# Shaping an antibody Fv against ferritin

The target was ferritin from Mesoaciditogaceae: MVNLEELLGVALKIEGSGYAFYSELASRSSGKNKKLFQSLADQEREHAKIFEKIVSESKENNGLEPLNEEAVGYLRIFAETSIFPEIEKGVPADLKEALELALDVEKDSVVFYEELLKYVPQKETVQKIVEEEKKHFKDILKMIETNGK

The starting Fv, numbered sequentially along each chain: VH: EVQLVESGGGLVQPGRSLRLSCAASGFDFSKYDMHWVRQAPGKGLEWVSGIFYNGEYAGYADSVKGRFIISRDNAKNSLHLQMNSLRVEDTALYYCAKADDSESDSGSFVDTERFDVWGQGTTVTVSS VL: QSVLTQPPSVSGAPGQRVTISCTGSSSNIGAGLGVHWYQQLPGTAPKLLIYDNNKRPSGVPDRFSGSKSGTSASLAITGLQAEDEADYYCQSSFSDDYSIVFGGGTRLTVL

Modelled complex:
Amino acid sequence: MVNLEELLGVALKIEGSGYAFYSELASRSSGKNKKLFQSLADQEREHAKIFEKIVSESKENNGLEPLNEEAVGYLRIFAETSIFPEIEKGVPADLKEALELALDVEKDSVVFYEELLKYVPQKETVQKIVEEEKKHFKDILKMIETNGK
Amino acid sequence: EVQLVESGGGLVQPGRSLRLSCAASGFDFSKYDMHWVRQAPGKGLEWVSGIFYNGEYAGYADSVKGRFIISRDNAKNSLHLQMNSLRVEDTALYYCAKADDSESDSGSFVDTERFDVWGQGTTVTVSS
Amino acid sequence: QSVLTQPPSVSGAPGQRVTISCTGSSSNIGAGLGVHWYQQLPGTAPKLLIYDNNKRPSGVPDRFSGSKSGTSASLAITGLQAEDEADYYCQSSFSDDYSIVFGGGTRLTVL
């Protein structure tokens, strides 16, 4: 049985993994790249705090909309088959390889959060996170262009 | 032709403010980090500040931190430097500079930006 | 005192070879951060001369060359010409911050 709290738990795992991933890239990086990855890591941490607050609010307010088991079950399966395998790979030693993995995770996160948006009452807050993840995708893509020569 | 044109310099008293501008043309401004570099009369080059291509992060030299604010407007292809609480030691020729990233091998985490295009500079004189 | 140390001046006769040193530390050049060199002719803006330690931009003669070893970098000019009389600056960055640092500059005089 999948409920909204379980889907928010998936979001927390995604953001926590993103924080750890970008923090590791920052630790390996110097100068501009260190600050860029630290900024990405900080934003992932702020997103995690936002999802933690949404979880807390959902527990205090028993008025959340009922979940459609079929639709919500699809999101859990998507996380288990696509997102979790990506985030469990760890951080590649090669920067281009790491950026390509980050790009896949950012893309899959946007897909997950856009579907999650249909079920959370905090529409504007989650929509802002969706837009920030799309921006992360664009920033990663620009870094790939620079390193790809 | 890639071109950077600074403006907004002048003579001001200590404690006052000035705002410098840099108009960019001939390249996709939104793809490149931009910097201010100054040169006091008869002295060497001193980095002042830099801002990421997307405007989301800025760095400052210790000598100007808390007093100067760098910004960019990618829609107008302009770079700016708000200089507050000006001091006599801020007297210099201020250059606008376009940055480019290292051409390191793929997989390098090390990047030292280089300045491939410079403006002519705008003079700021801080004097009582 | 500059974080990147350069000699204040060097000189050479036409046709000779000169070198200009740039000495940093383990937090910049020694951490693998690249070194760039700029030429500033009197009354003009700086011009990029060498980047990423030893690469030349298009239009820079091959008598200009750069190298890096340990915490130091060097600019070499061979076949010295009168028009090489200028100020030369090395530039790098720091491993732990988004900051740029220039050397103090070297005045090259052609005798």

Every structure and binding outcome here came from computational prediction, and none was measured.

## Heavy-chain contacts with ferritin Lys32 and Asp139

With heavy asparagine 54 to glutamine and heavy aspartate 105 to tyrosine, the complex was predicted to form far less readily. Heavy Asn54 had hydrogen-bonded to target Asp139, whereas heavy Asp105 had no stable partner. The mutant could not be placed reliably on ferritin. A longer amide may have spoiled the bond, but the tyrosine could also have been responsible.

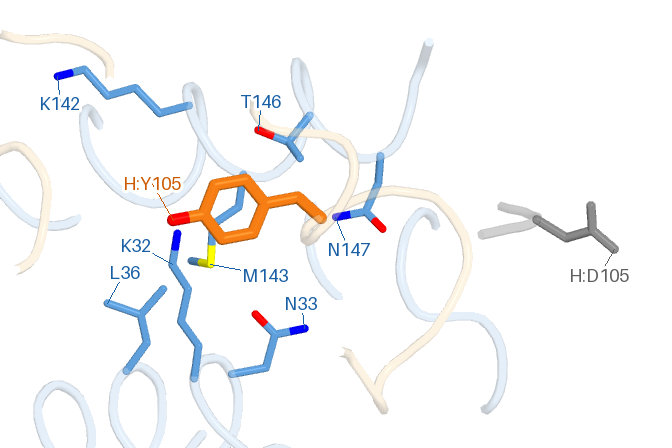
Heavy aspartate 105 to tyrosine, overlaid on the earlier pose, with the old side chain gray, the new one orange and target residues, including Lys32, Met143 and Thr146, blue. Each close-up shows one of several predicted models, with close polar atoms joined by dashes; the text counts only contacts that most of the models share.

Between the starting design and a mutant carrying heavy aspartate 33 to glutamine, the better predicted binder was the starting design, by far. Heavy Asp33 had formed a salt bridge with target Lys32, and with glutamine no dependable binding arrangement emerged. This single replacement suggested that a short, negatively charged side chain there anchored the interface.

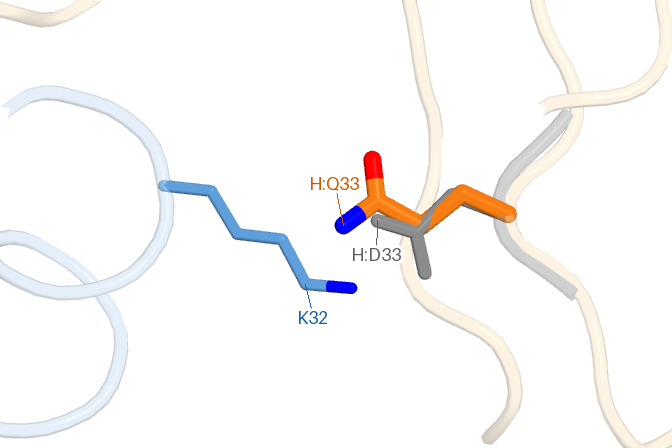
Heavy aspartate 33 to glutamine, overlaid on the earlier pose beside target Lys32.

After heavy tyrosine 53 to valine, heavy phenylalanine 109 to tyrosine, light serine 95 to aspartate and light aspartate 96 to glutamate, predicted binding was greatly reduced. Heavy Tyr53 had contacted target Asp139 and Lys142, and heavy Phe109 had rested against target Leu25, Arg28, Ser29 and Leu95. Light Ser95 had shared a backbone hydrogen bond with target Gly31, while light Asp96 grazed target Lys34 and Lys35. The mutant's placement was too uncertain to reveal a cause.

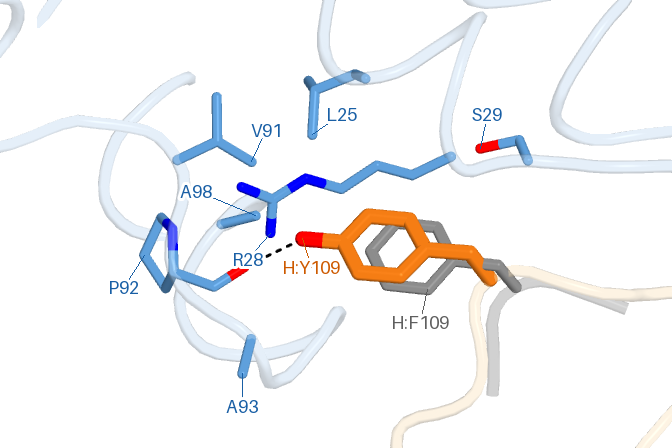
Heavy phenylalanine 109 to tyrosine, with target residues including Leu25, Arg28, Ser29 and Ala93.

## The helix face around ferritin Lys142

The model suggested that heavy tyrosine 53 to phenylalanine left affinity higher than before, and this mutant replaced the start as the running best. Removing the hydroxyl cost a hydrogen bond to target Asp139, but the ring now lay against target Leu36, Asp139 and Met143 as well as Lys142. The leucine and methionine probably favored a wholly nonpolar ring. Nearby, heavy Ser30 gained a hydrogen bond to target Lys142, and heavy Lys31 settled against target Lys142 and Thr146, although heavy Asp101 lost its packing with that threonine.

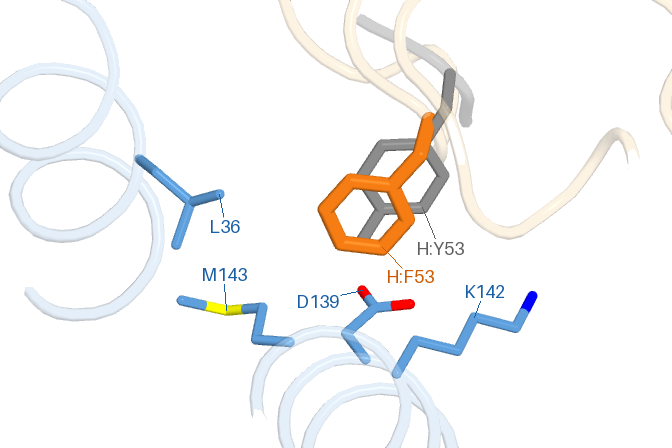
Heavy tyrosine 53 to phenylalanine, among target Leu36, Asp139, Lys142 and Met143.

Carrying the heavy-chain replacements lysine 31 to tyrosine, serine 102 to asparagine, glutamate 103 to isoleucine and valine 110 to lysine, the binder was expected to attach more firmly. All four were carried forward. Heavy Tyr31 kept the contacts with target Lys142 and Thr146 and exchanged a salt bridge to target Glu145 for a hydrogen bond. Heavy Glu103 had leaned on target Lys149, whereas isoleucine reached target Leu95 and Met143. Heavy positions 102 and 110 made little contact before or after. The added hydrophobic packing was a plausible source of the gain, though it was never tested alone.

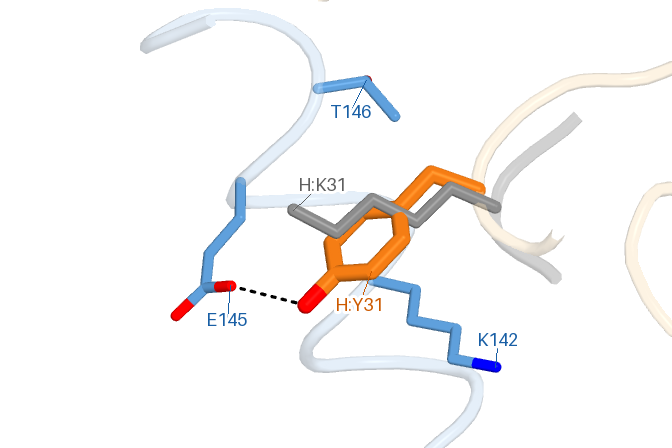
Heavy lysine 31 to tyrosine, beside target Lys142, Glu145 and Thr146.

## The rim of the interface

Checked computationally, heavy asparagine 102 to serine with heavy aspartate 111 to glycine looked like a wash, and neither was kept. Heavy Ser102 brushed target Lys32, where asparagine had lacked a consistent partner. Heavy Gly111 skimmed target Ser30, as aspartate had, and also Asn33. Such marginal contacts apparently mattered little.

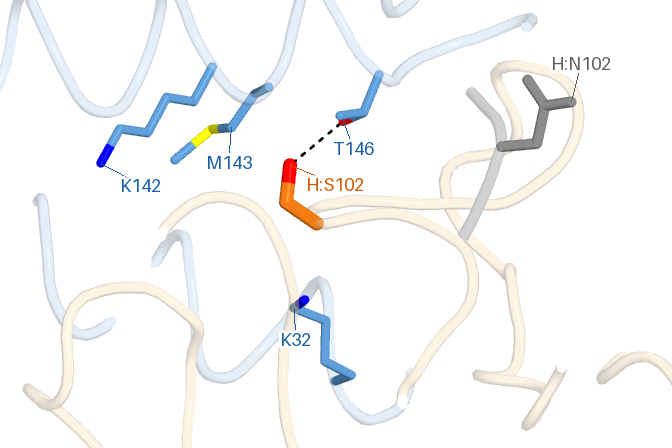
Heavy asparagine 102 to serine, with the earlier binder overlaid on the new pose near target Lys32, Lys142, Met143 and Thr146.

With heavy serine 30 to aspartate, the complex was predicted to form about as readily, so the running best stood. A hydrogen bond to target Lys142 became a salt bridge. Pairing charges requires shedding some of their water, which may have cancelled the added attraction.

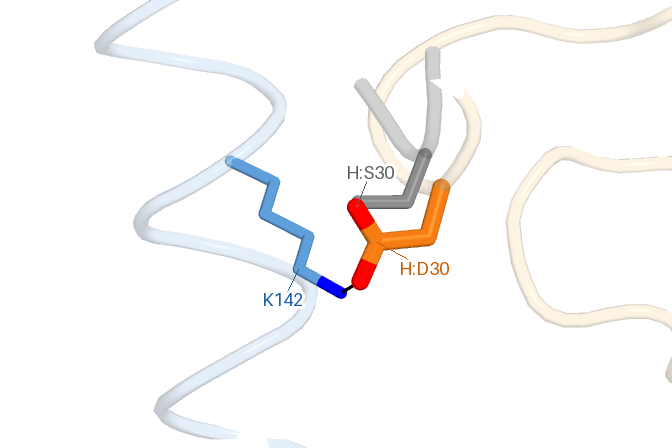
Heavy serine 30 to aspartate, beside target Lys142.

## The patch around ferritin Ser29 and Leu95

Of the running best and a mutant with heavy glycine 107 to valine and light serine 95 to tyrosine, neither was the better predicted binder, and the pair was dropped. Light Tyr95 preserved the backbone bond to target Gly31 and added packing against target Ser29, Ser30 and Lys34. Heavy Val107 lost the glycine's backbone bond to target Leu95. Gain and loss may have balanced, or both may have been small.

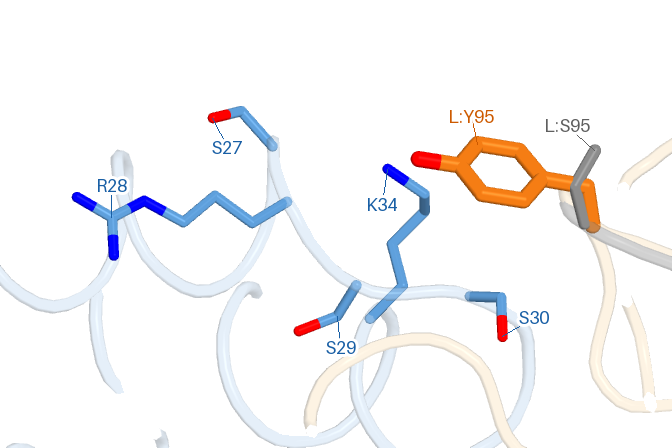
Light serine 95 to tyrosine, with target residues including Ser29, Ser30 and Lys34.

After heavy phenylalanine 109 to aspartate, predicted binding was reduced, so phenylalanine stayed. Its ring had covered target Leu25, Arg28, Ser29, Ala93, Asp94 and Leu95, while its backbone bonded to target Ser30. Aspartate made only glancing contact with target Arg28, Ser29 and Ser30, and heavy Gly107 lost its backbone bond too. Despite the nearby arginine, this patch seemed to prefer nonpolar bulk to a small acid.

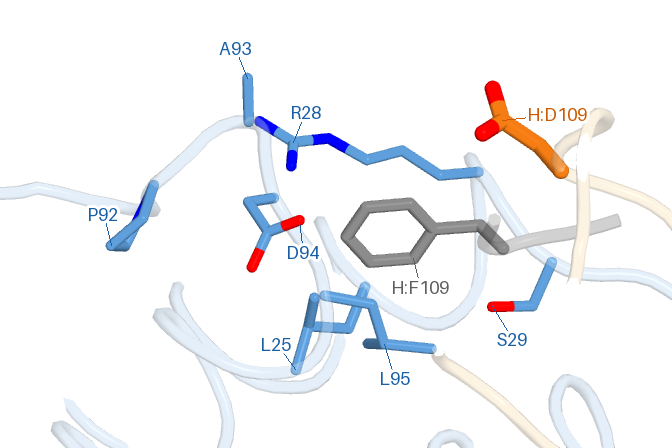
Heavy phenylalanine 109 to aspartate, with target residues including Leu25, Arg28, Ser29 and Leu95.

## Across the heavy-chain loops

The model suggested that the heavy-chain replacements tyrosine 32 to asparagine, asparagine 54 to valine, aspartate 101 to glutamine and lysine 110 to asparagine left affinity far lower. Heavy Asn32 lost the tyrosine's contact with target Thr146. Heavy Val54 lay against target Leu36, Asp139, Lys142 and Met143 but lacked the hydrogen bond to Asp139. Heavy Gln101 turned a faint contact with target Lys32 into a hydrogen bond, and heavy position 110 stayed peripheral. Elsewhere, heavy Ser30 and Glu56 lost their bonds to target Lys142 and Lys135, respectively. The polar network along this helix appeared disturbed, though no single replacement could be blamed, and none was kept.

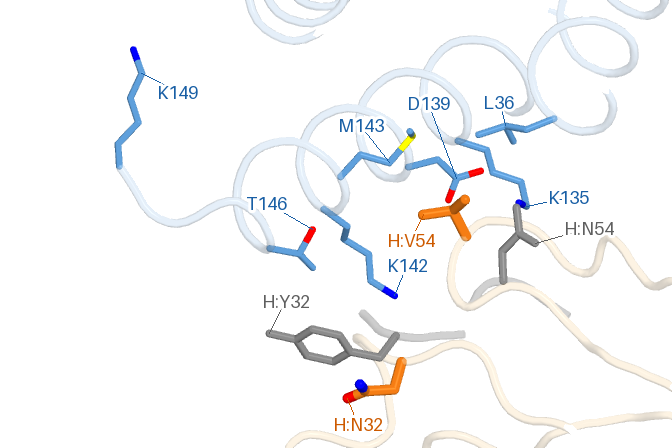
Heavy asparagine 54 to valine and heavy tyrosine 32 to asparagine, with target residues including Leu36, Asp139, Lys142 and Thr146.

Carrying heavy aspartate 111 to glycine alone, the binder was expected to attach with about equal firmness, and the running best was retained. A slight touch on target Ser30 became a backbone hydrogen bond, while heavy Gly107 lost its bond to target Leu95. The more flexible loop may simply have traded one bond for another.

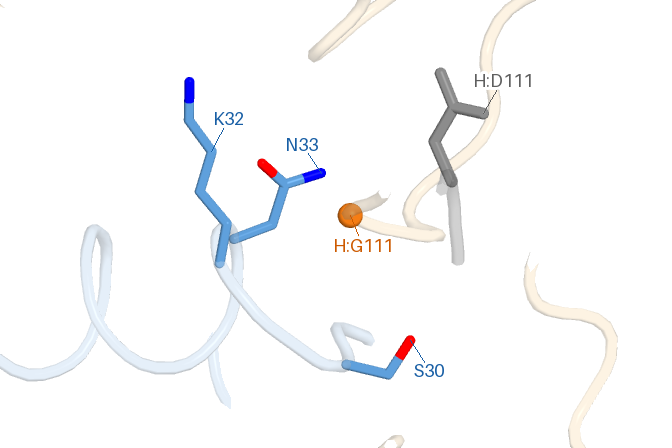
Heavy aspartate 111 to glycine, near target Ser30, Lys32 and Asn33.

Checked computationally, the heavy-chain replacements tyrosine 31 to histidine, tyrosine 32 to asparagine, phenylalanine 52 to tyrosine and glutamate 56 to tryptophan looked like a large downgrade and were discarded. Heavy His31 still bonded to target Glu145, but both it and heavy Asn32 left target Thr146, the asparagine bonding to target Asn147 instead. Heavy Tyr52 gained a bond to the backbone of target Lys32 and lost contact with Lys35. Heavy Trp56 gave up the salt bridge to target Lys135 and lay against Lys35, Leu36 and Ser39. Both heavy Tyr32 and that salt bridge had also disappeared in the previous four-replacement mutant, making them suspects without isolating either.

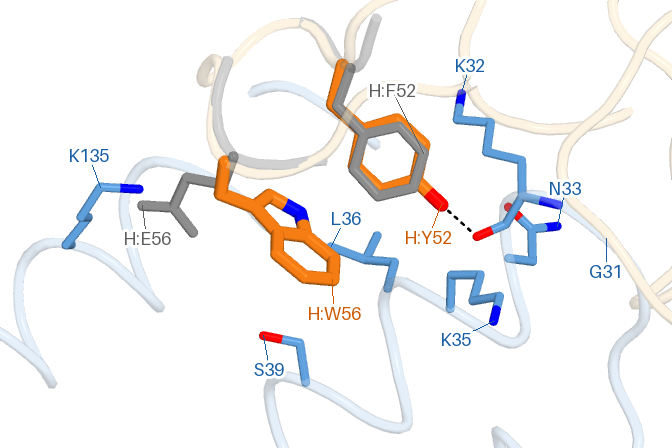
Heavy phenylalanine 52 to tyrosine and heavy glutamate 56 to tryptophan, with target residues including Lys32, Lys35, Leu36 and Lys135.

With heavy tyrosine 31 to leucine and heavy aspartate 111 to asparagine, the complex was predicted to form about as readily, leaving the running best in place. Heavy Leu31 maintained the packing against target Lys142 and Thr146 without the hydrogen bond to Glu145, hinting that this bond was dispensable. Heavy Asn111, like the aspartate, only skirted the target loop around Ser30.

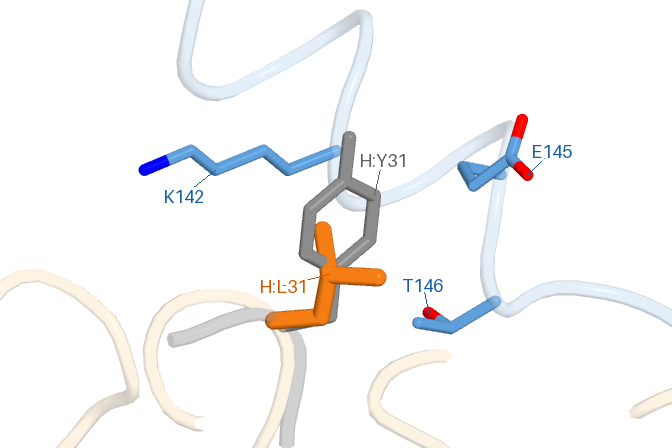
Heavy tyrosine 31 to leucine, beside target Lys142, Glu145 and Thr146.

Of the running best and a mutant with heavy serine 30 to aspartate and heavy phenylalanine 52 to leucine, the better predicted binder was the mutant, and both replacements were kept. Heavy Asp30 again turned the hydrogen bond to target Lys142 into a salt bridge. Heavy Leu52 retained contact with target Lys32 and Leu36 but released Lys35. Heavy Asp101 gained packing against target Lys32, and heavy Glu56 no longer sat close to the like charge of target Asp139. Since heavy Asp30 alone had been neutral, the gain probably came from the leucine or the combination, perhaps because a smaller side chain let its neighbors settle.

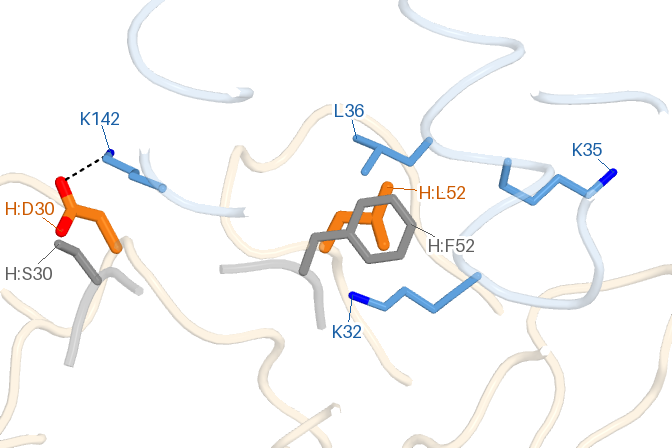
Heavy phenylalanine 52 to leucine and heavy serine 30 to aspartate, with target Lys32, Lys35, Leu36 and Lys142.

## The interface as a whole

That mutant was the overall best and was predicted to bind far better than the start. Its new residues were heavy Asp30, Tyr31, Leu52, Phe53, Asn102, Ile103 and Lys110, with the light chain unchanged.

Its sequence was: VH: EVQLVESGGGLVQPGRSLRLSCAASGFDFDYYDMHWVRQAPGKGLEWVSGILFNGEYAGYADSVKGRFIISRDNAKNSLHLQMNSLRVEDTALYYCAKADDNISDSGSFKDTERFDVWGQGTTVTVSS VL: QSVLTQPPSVSGAPGQRVTISCTGSSSNIGAGLGVHWYQQLPGTAPKLLIYDNNKRPSGVPDRFSGSKSGTSASLAITGLQAEDEADYYCQSSFSDDYSIVFGGGTRLTVL

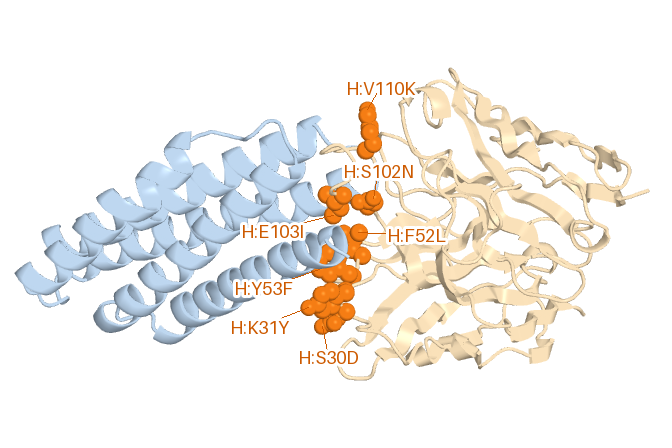
The final complex, with ferritin pale blue, the binder pale orange and side chains that differ from the start as orange spheres.

The predictions favored acids facing ferritin's lysines, most clearly heavy Asp33 at target Lys32. Heavy Asp101 shared that lysine, while heavy Glu56 paired with target Lys135 and heavy Asp30 with target Lys142. They also favored nonpolar side chains at the hydrophobic patches: heavy Phe53 at target Leu36 and Met143, and heavy Phe109 at target Leu25 and Leu95. Heavy Leu52 and Ile103 fitted this pattern, though they were tested only in combinations. Heavy position 31 tolerated tyrosine or leucine, and heavy positions 102 and 111 accepted the alternatives tried.

The predictions argued against swapping the acid at heavy 33 for a neutral amide, putting an acid at heavy 109, or restoring the hydroxyl at heavy 53. Less directly, they favored keeping the aromatic heavy Tyr32, the hydrogen-bonding heavy Asn54 and the acidic heavy Glu56, since every combination that replaced any of them was predicted to bind far worse.